The target was a polymerase nucleotidyl transferase domain-containing protein from Bacillota, possibly a single domain of it.

Target sequence: MVYTLEEISRRVRPVAEKYKLKAVYVFGSYARGEANEDSDIDLLIDDTNSGLRGLAYGGLCYDLEEALEKEISFLTVDSLEGPCRRKSDVYFRENVSRERRKIYAVA

The starting binder was a nanobody (VHH): QVQLVETGGGLVQPGGSLRLSCTASGFTFSEYWMNWVRQAPGKGLEWLSGISGKRESKYYVDSVKGRFTISRDNAKNTLYLQMNSLQPDDTAVYFCARADSNYYDDDSPDVYWGQGTQVTVSS

Predicted starting complex, target first:
Amino acid sequence: MVYTLEEISRRVRPVAEKYKLKAVYVFGSYARGEANEDSDIDLLIDDTNSGLRGLAYGGLCYDLEEALEKEISFLTVDSLEGPCRRKSDVYFRENVSRERRKIYAVA
Amino acid sequence: QVQLVETGGGLVQPGGSLRLSCTASGFTFSEYWMNWVRQAPGKGLEWLSGISGKRESKYYVDSVKGRFTISRDNAKNTLYLQMNSLQPDDTAVYFCARADSNYYDDDSPDVYWGQGTQVTVSS
């Protein structure tokens, strides 16, 4: 099954609300319109002011995988905004920033 | 009665490896998402890795990707963490944990913990 971004958004919304996420973005093949039935769903999570810590990230991963019924990959916005350790990190961050599509935001 | 028992900790030099095991009893292990967390001296709990039950999808915090590998053997009710390239800042007590699907907080009554196993990385 290859979801539309609208379907991803619909399935993610209850989880994003439960964990008080500020925003969720899709990047990777789904954002580029290149996904196939074997593609992971690549999510970028803005957990600013959510209070998430410790084991709660495990719960978030679990709930996202259950909601989407597919393997996910995720990063947090904070992980992209810290110091880069390698040149490849810079290129990766530029690619994610360019291609990311917002699918959830708190009002 | 849920029980989780971690083993495999110890003293190792920087660059070394350890394999942690967590033996589970009192529940249908294969149905549950399992996690590794650690607590360094004077620090809060840090989630390191999780593995789903049916799909066996593996998830890692960025700081351990490429060095640590989570796995499970559902026939033996055992969760594993292979830790390579250990550094002094990996020194901590390591716990396995079962967190149910509605988990929000480390202190939730829906979280079951093992006793922990000490890992010390020192020259």

The site centred on a helical stretch of the target running from Leu55 through Gly58, Cys61 and Tyr62 to the acidic Glu65, flanked by Lys18, Tyr19 and a strand carrying Ile72. At the start, binder Trp33, Trp47 and Trp113 lay against this stretch, CDR2 hydrogen-bonded to target Glu65, and CDR3 reached target Lys18. Numbering is sequential along each chain and follows no antibody scheme. All structures and binding outcomes were computed, not measured.

## Variant 1: Ala97Gly

Ala97Gly in CDR3 lowered predicted affinity relative to the starting design. Alanine had only grazed target Leu55, yet the variant could not be placed reliably on the target. So faint a contact explained little, though glycine may have loosened the base of the loop.

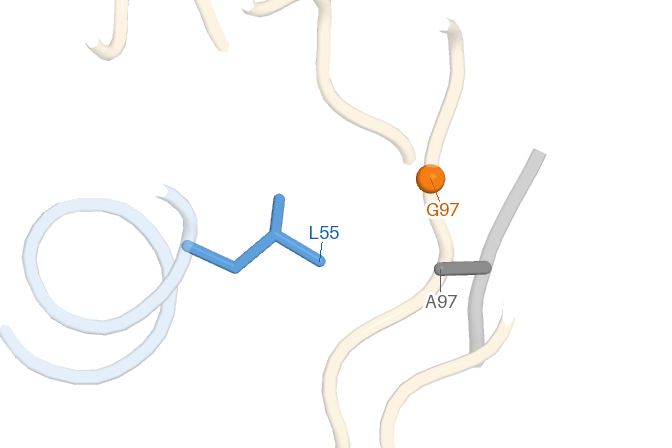
Ala97Gly beside target Leu55, with the old side chain gray, the new one orange and the target's residues blue. In every panel, a dashed line is a polar contact in that particular model; a bond that most other predictions lack is treated as absent in the text.

## Variant 2: Asn102Met and Tyr104Ile

With Asn102Met and Tyr104Ile in CDR3, predicted affinity was lower than at the start. Tyr104 had rested against target Lys18, which Asn102 only brushed. No dependable pose emerged, and the two replacements could not be judged separately.

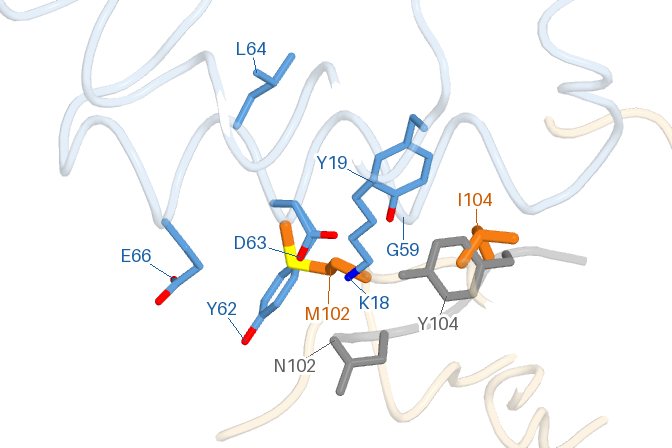
Asn102Met and Tyr104Ile overlaid on the earlier pose, near target Lys18, Tyr19, Tyr62 and Asp63.

## Variant 3: Ser101Gly

Ser101Gly in CDR3 raised predicted affinity, making this the running best. Serine's contact with target Tyr62 disappeared, but binder Tyr104 gained a hydrogen bond to the backbone of target Lys18 and contact with target Leu52. Binder Arg67 also met target Arg85. Glycine's flexibility probably let neighbouring residues settle more favorably.

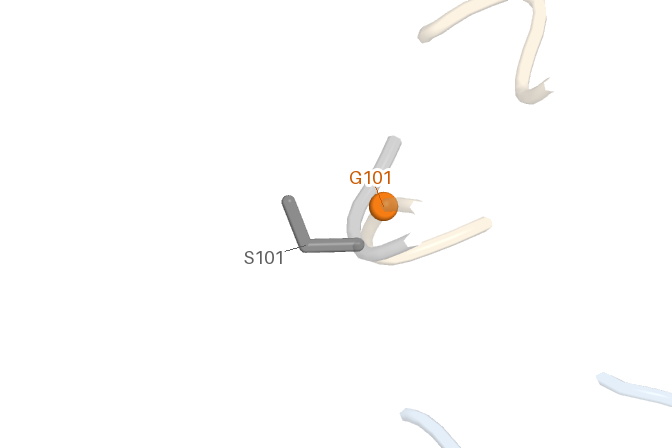
Ser101Gly, with the old binder overlaid on the new pose and no target residue near enough to draw.

## Variant 4: Ser52Gly and Lys58Pro

The CDR2 pair Ser52Gly and Lys58Pro gave much lower predicted affinity than the running best. Ser52 had hydrogen-bonded to target Glu65, while Lys58 had formed a salt bridge with target Glu71 and a backbone hydrogen bond with target Ile72. The variant had no convincing pose, plausibly because it lacked the hydroxyl and the charge, and because proline can disrupt backbone pairing.

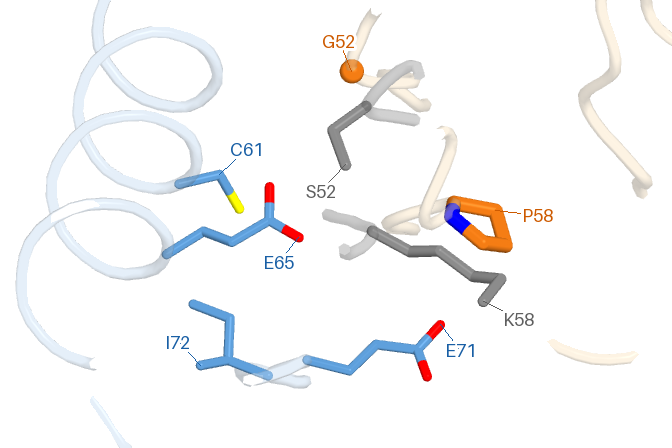
Ser52Gly and Lys58Pro with target Cys61, Glu65, Glu71 and Ile72.

## Variant 5: Arg55Tyr and Ser57Tyr

Arg55Tyr and Ser57Tyr, also in CDR2, sharply lowered predicted affinity. Arg55 had lain along target Glu65 and Glu69 through Glu71, bonding to the Glu69 backbone. Ser57 had hydrogen-bonded to target Glu65 and the backbone of target Ile72. Two bulky, neutral rings may have fitted this largely acidic patch poorly, but no reliable pose was available to confirm it.

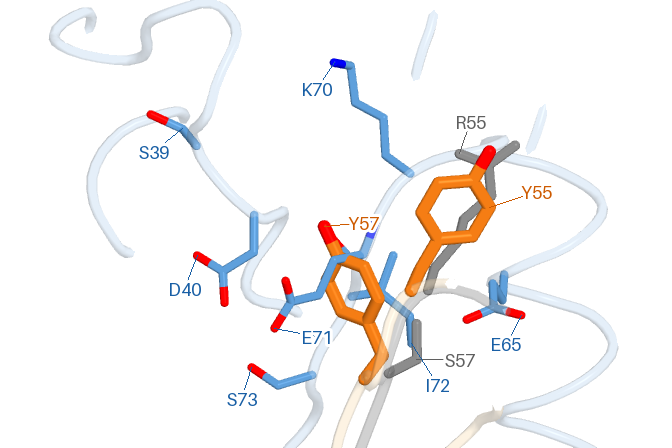
Arg55Tyr and Ser57Tyr overlaid on the earlier pose, near target Glu65, Lys70, Glu71 and Ile72.

## Variant 6: Lys54His and Ser57Trp

After Lys54His and Ser57Trp in CDR2, predicted affinity was far lower. Lys54 had scarcely reached target Glu65 and Glu66, whereas Ser57 had bonded to target Glu65 and Ile72. The pose became uncertain, with the large tryptophan the likelier, though unproven, cause.

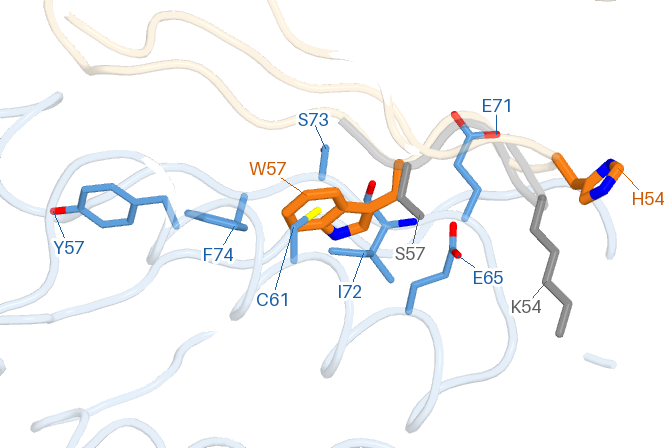
Lys54His and Ser57Trp overlaid on the earlier pose, near target Cys61, Glu65, Ile72 and Phe74.

## Variant 7: Asn102Gly and Tyr104Gly

Combining Asn102Gly with Tyr104Gly lowered predicted affinity. Asn102 had hydrogen-bonded to target Tyr19 and Asp63, and Tyr104 had covered target Lys18, Tyr19 and Leu52. In a shifted pose, Gly102 merely skimmed target Ala56 and Gly104 held no lasting contact. Removing both side chains apparently cost more than a new contact between binder Val111 and target Leu55 returned.

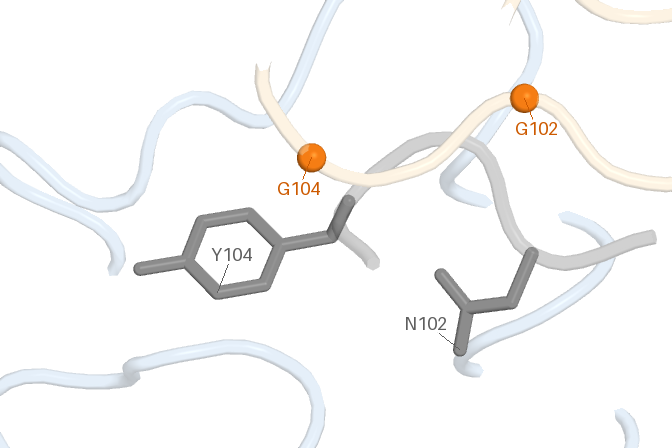
Asn102Gly and Tyr104Gly, with the old binder overlaid on the new pose and no target residue near enough to draw.

## Variant 8: Asn102Gly

Asn102Gly alone left predicted affinity lower than the running best. The amide's hydrogen bonds to target Tyr19 and Asp63 gave way to glancing contacts. Binder Tyr104 also lost its bond to target Lys18, and binder Tyr103 left target Leu55, suggesting that asparagine had helped position this version of the loop.

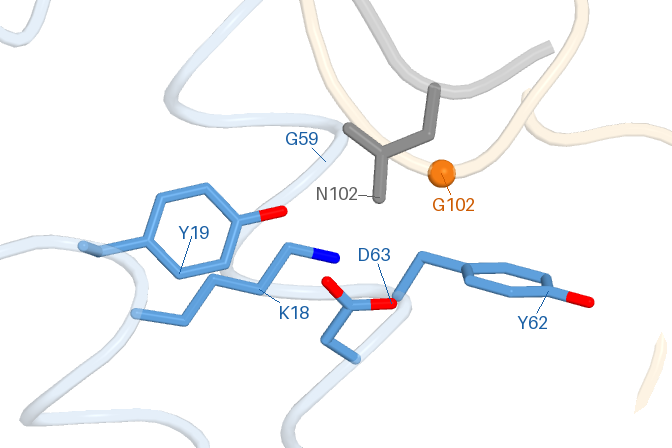
Asn102Gly among target Lys18, Tyr19, Gly59, Tyr62 and Asp63.

## Variant 9: Trp33Met and Tyr104Thr

Trp33Met in CDR1 and Tyr104Thr in CDR3 produced higher predicted affinity, and both were carried forward. Met33 kept tryptophan's contact with target Tyr62 but exchanged target Cys61 for Gly58. Thr104 retained only packing against target Lys18.

The pose shifted, bringing binder Asn35 onto target Leu55 and binder Trp47 onto target Tyr57 and Gly58, while binder Ser57 lost its hold on target Ile72. The smaller side chains may have let the binder sit closer to the helix, although neither was tested alone.

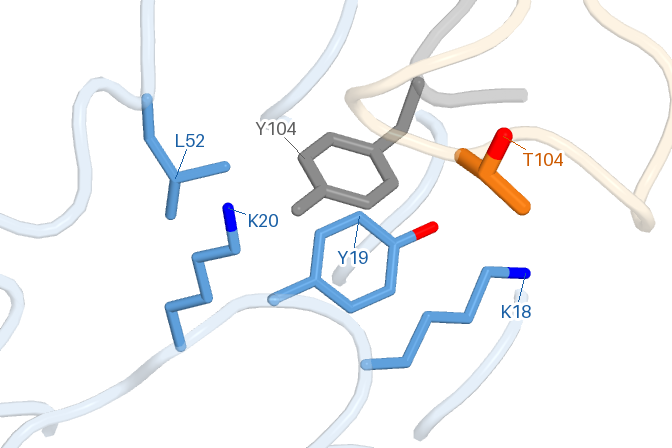
Tyr104Thr with target Lys18, Tyr19, Lys20 and Leu52.

## Variant 10: Gly101Asp

Gly101Asp made predicted affinity much lower than that of the new running best. Glycine had sat just within reach of target Lys18, Tyr62 and Asp63. The variant could not be positioned with confidence, perhaps because aspartate restricted the loop or was repelled by target Asp63.

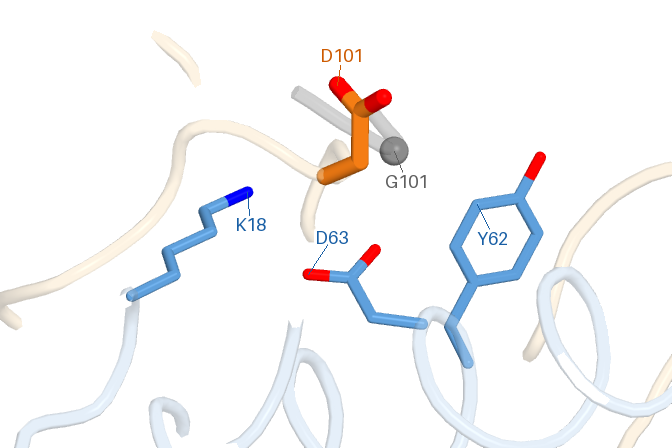
Gly101Asp beside target Lys18, Tyr62 and Asp63.

## Variant 11: Ser52Arg and Ala97Thr

Ser52Arg with Ala97Thr left predicted affinity essentially unchanged, and neither was kept. Arginine replaced serine's hydrogen bond to target Glu65 with salt bridges to Glu65 and Glu66, and leaned on target Tyr62. Threonine, like alanine, touched target Leu55. Losses elsewhere may have offset the charge pairing, as binder Trp47, Arg55 and Ala99 stopped packing against target Cys61, Glu69 and Leu55, respectively.

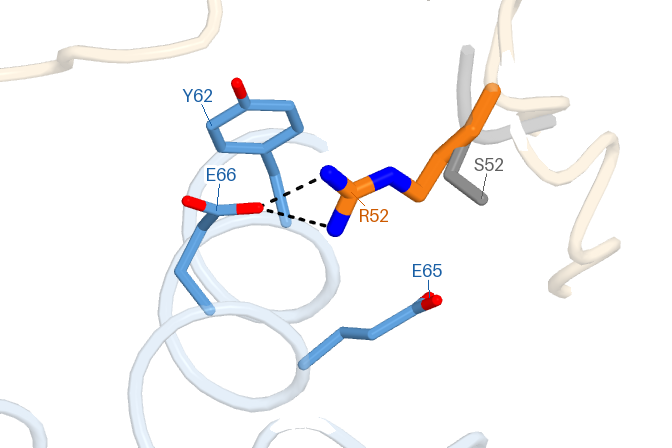
Ser52Arg with target Tyr62, Glu65 and Glu66.

## Variant 12: Ser57Thr and Asp105Glu

With Ser57Thr in CDR2 and Asp105Glu in CDR3, predicted affinity was far lower. Ser57 had by now been resting on target Glu71, while Asp105 had no stable target partner. The lack of a credible pose hinted that even an extra methyl at binder position 57 was hard to accommodate, though Glu105 could have contributed.

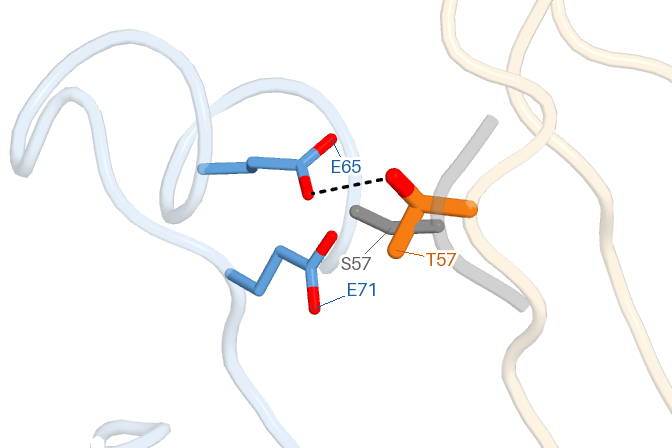
Ser57Thr near target Glu65 and Glu71.

## Variant 13: Ala99Leu and Asp105Leu

Two CDR3 replacements, Ala99Leu and Asp105Leu, lowered predicted affinity. Ala99 had touched target Leu55, whereas Leu99 met target Gly58, and binder position 105 stayed unengaged. Binder Leu45 gained contact with target Leu55, but binder Met33, Asn35 and Trp47 lost theirs with target Gly58, Leu55 and Gly54, respectively. The added bulk may have displaced these neighbours.

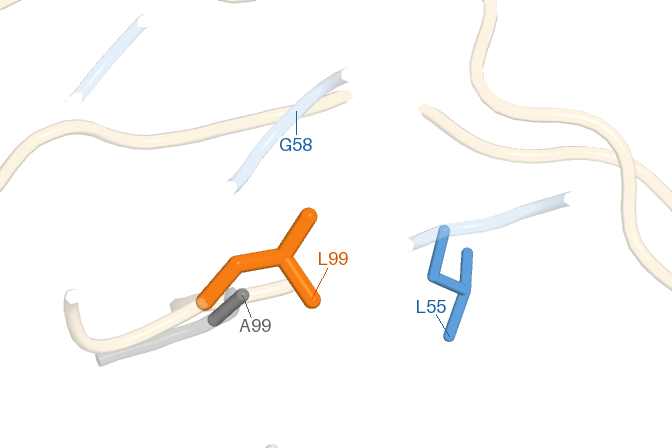
Ala99Leu beside target Leu55 and Gly58.

## Variant 14: Asp100Pro and Asn102Gly

Asp100Pro and Asn102Gly in CDR3 gave higher predicted affinity, and both entered the running best. Neither aspartate nor proline held a steady target contact. Where Asn102 had only brushed target Lys18, glycine also skimmed target Tyr19, Gly59, Tyr62 and Asp63. Binder Tyr103 gained packing against target Tyr19, while binder Ala99 left target Leu55.

Unlike in variant 8, Asn102 had no hydrogen bonds to the target left to lose. Rigid proline and flexible glycine may have reshaped the loop together, but their shares were not separated.

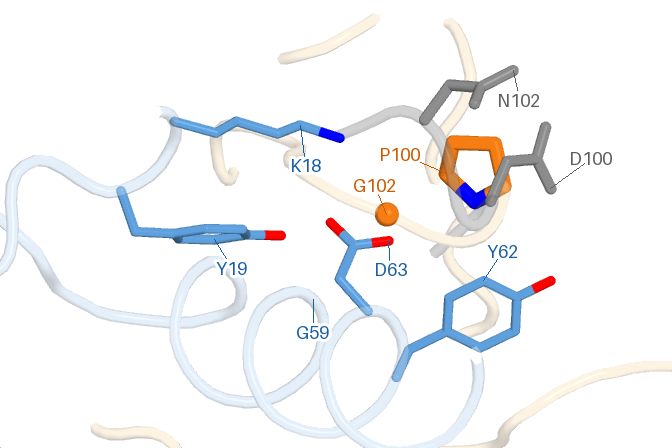
Asp100Pro and Asn102Gly with target Lys18, Tyr19, Gly59, Tyr62 and Asp63.

## Variant 15: Tyr59Asn and Gly101Arg

Tyr59Asn in CDR2 and Gly101Arg in CDR3 greatly lowered predicted affinity. Tyr59 had lain against target Cys61 and Ile72 and hydrogen-bonded to target Glu65, while Gly101 had grazed target Tyr62. No trustworthy pose remained, which could reflect the missing ring, crowding by arginine, or both.

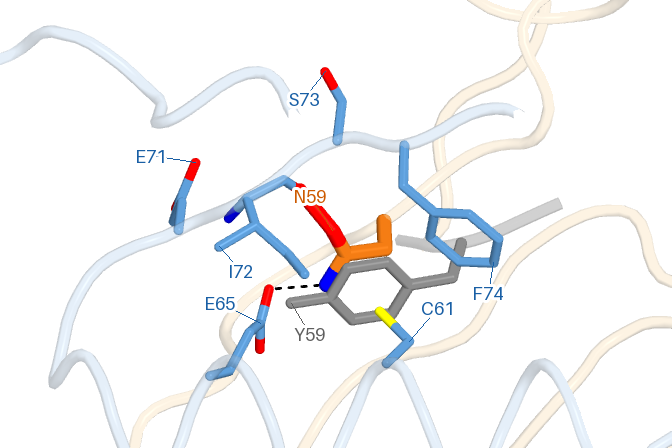
Tyr59Asn near target Cys61, Glu65 and Ile72.

## Variant 16: Arg55Asp and Tyr59Trp

For Arg55Asp with Tyr59Trp, predicted affinity was about the same, so the running best stood. Tryptophan preserved tyrosine's contacts, including the hydrogen bond to target Glu65, and added target Tyr62. Aspartate put a negative charge near that same glutamate, where arginine had formed a salt bridge. Binder Ser57 gained a hydrogen bond to it as binder Ser52 lost one. Broader aromatic packing may have balanced the repulsion.

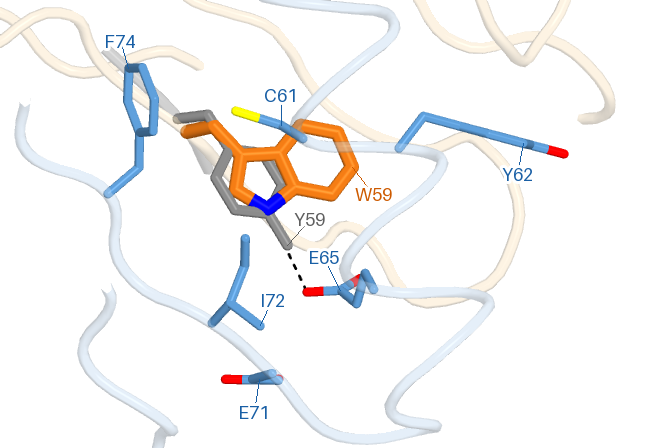
Tyr59Trp among target Cys61, Tyr62, Glu65 and Ile72.

## Variant 17: Ser57Tyr and Gly102Lys

Ser57Tyr and Gly102Lys resulted in much lower predicted affinity. Ser57 had touched target Glu71, and Gly102 had lightly contacted the target around Tyr19 and Tyr62. Either larger side chain might have crowded the interface, but the pose was too uncertain to tell.

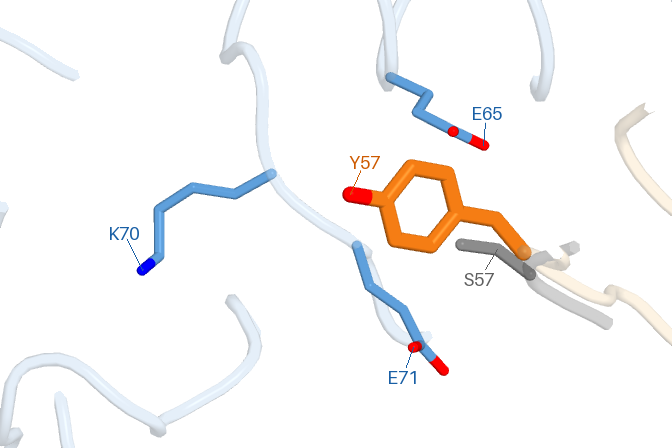
Ser57Tyr overlaid on the earlier pose, near target Glu65, Lys70 and Glu71.

## Variant 18: Ser57Asn

Ser57Asn by itself sent predicted affinity far lower. Serine had sat against target Glu71, and with asparagine no reliable pose was found. That modest contact did not explain so large an effect, but a tight limit on size would fit every replacement tried here.

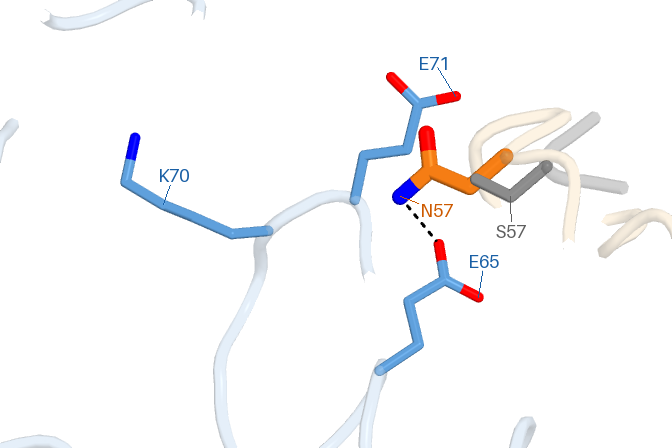
Ser57Asn beside target Glu65, Lys70 and Glu71.

## The resulting design

The overall best was variant 14, carrying Trp33Met, Asp100Pro, Ser101Gly, Asn102Gly and Tyr104Thr. Its predicted affinity was much higher than the starting design's, and its interface was modelled with moderate confidence.

Final sequence: QVQLVETGGGLVQPGGSLRLSCTASGFTFSEYMMNWVRQAPGKGLEWLSGISGKRESKYYVDSVKGRFTISRDNAKNTLYLQMNSLQPDDTAVYFCARAPGGYTDDDSPDVYWGQGTQVTVSS

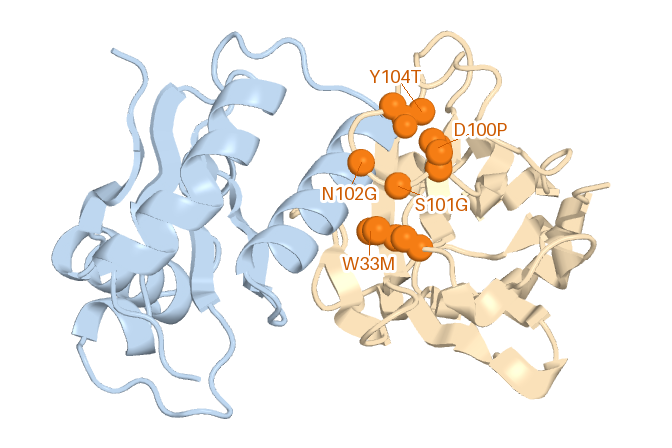
The whole final complex, with the target pale blue, the binder pale orange and side chains that differ from the start as orange spheres.

The predictions favored a largely hydrophobic enclosure for target Leu55, built from binder Asn35, Val37, Trp47, Ala97, Val111 and Trp113, with binder Met33 against target Gly58 and Tyr62. Target Glu65 was best served by hydrogen-bond donors and positive charge, supplied by binder Ser52, Arg55 and Tyr59, whose ring also covered target Cys61 and Ile72. At the edges, binder Asp62, Lys65 and Asp106 hydrogen-bonded to target Ser79 and the backbones of target Phe74 and Leu55, respectively.

In CDR3, the predictions favored glycine at position 101 and, as a pair, Pro100 and Gly102, with binder Tyr103 against target Tyr19. They disfavored glycine at binder position 97 and aspartate at 101. Leucine at 99, proline at 58 and loss of the ring at 59 were also disfavored, though only tested alongside other replacements. Most consistently, they favored keeping the small binder Ser57, since every variant that enlarged it had much lower predicted affinity.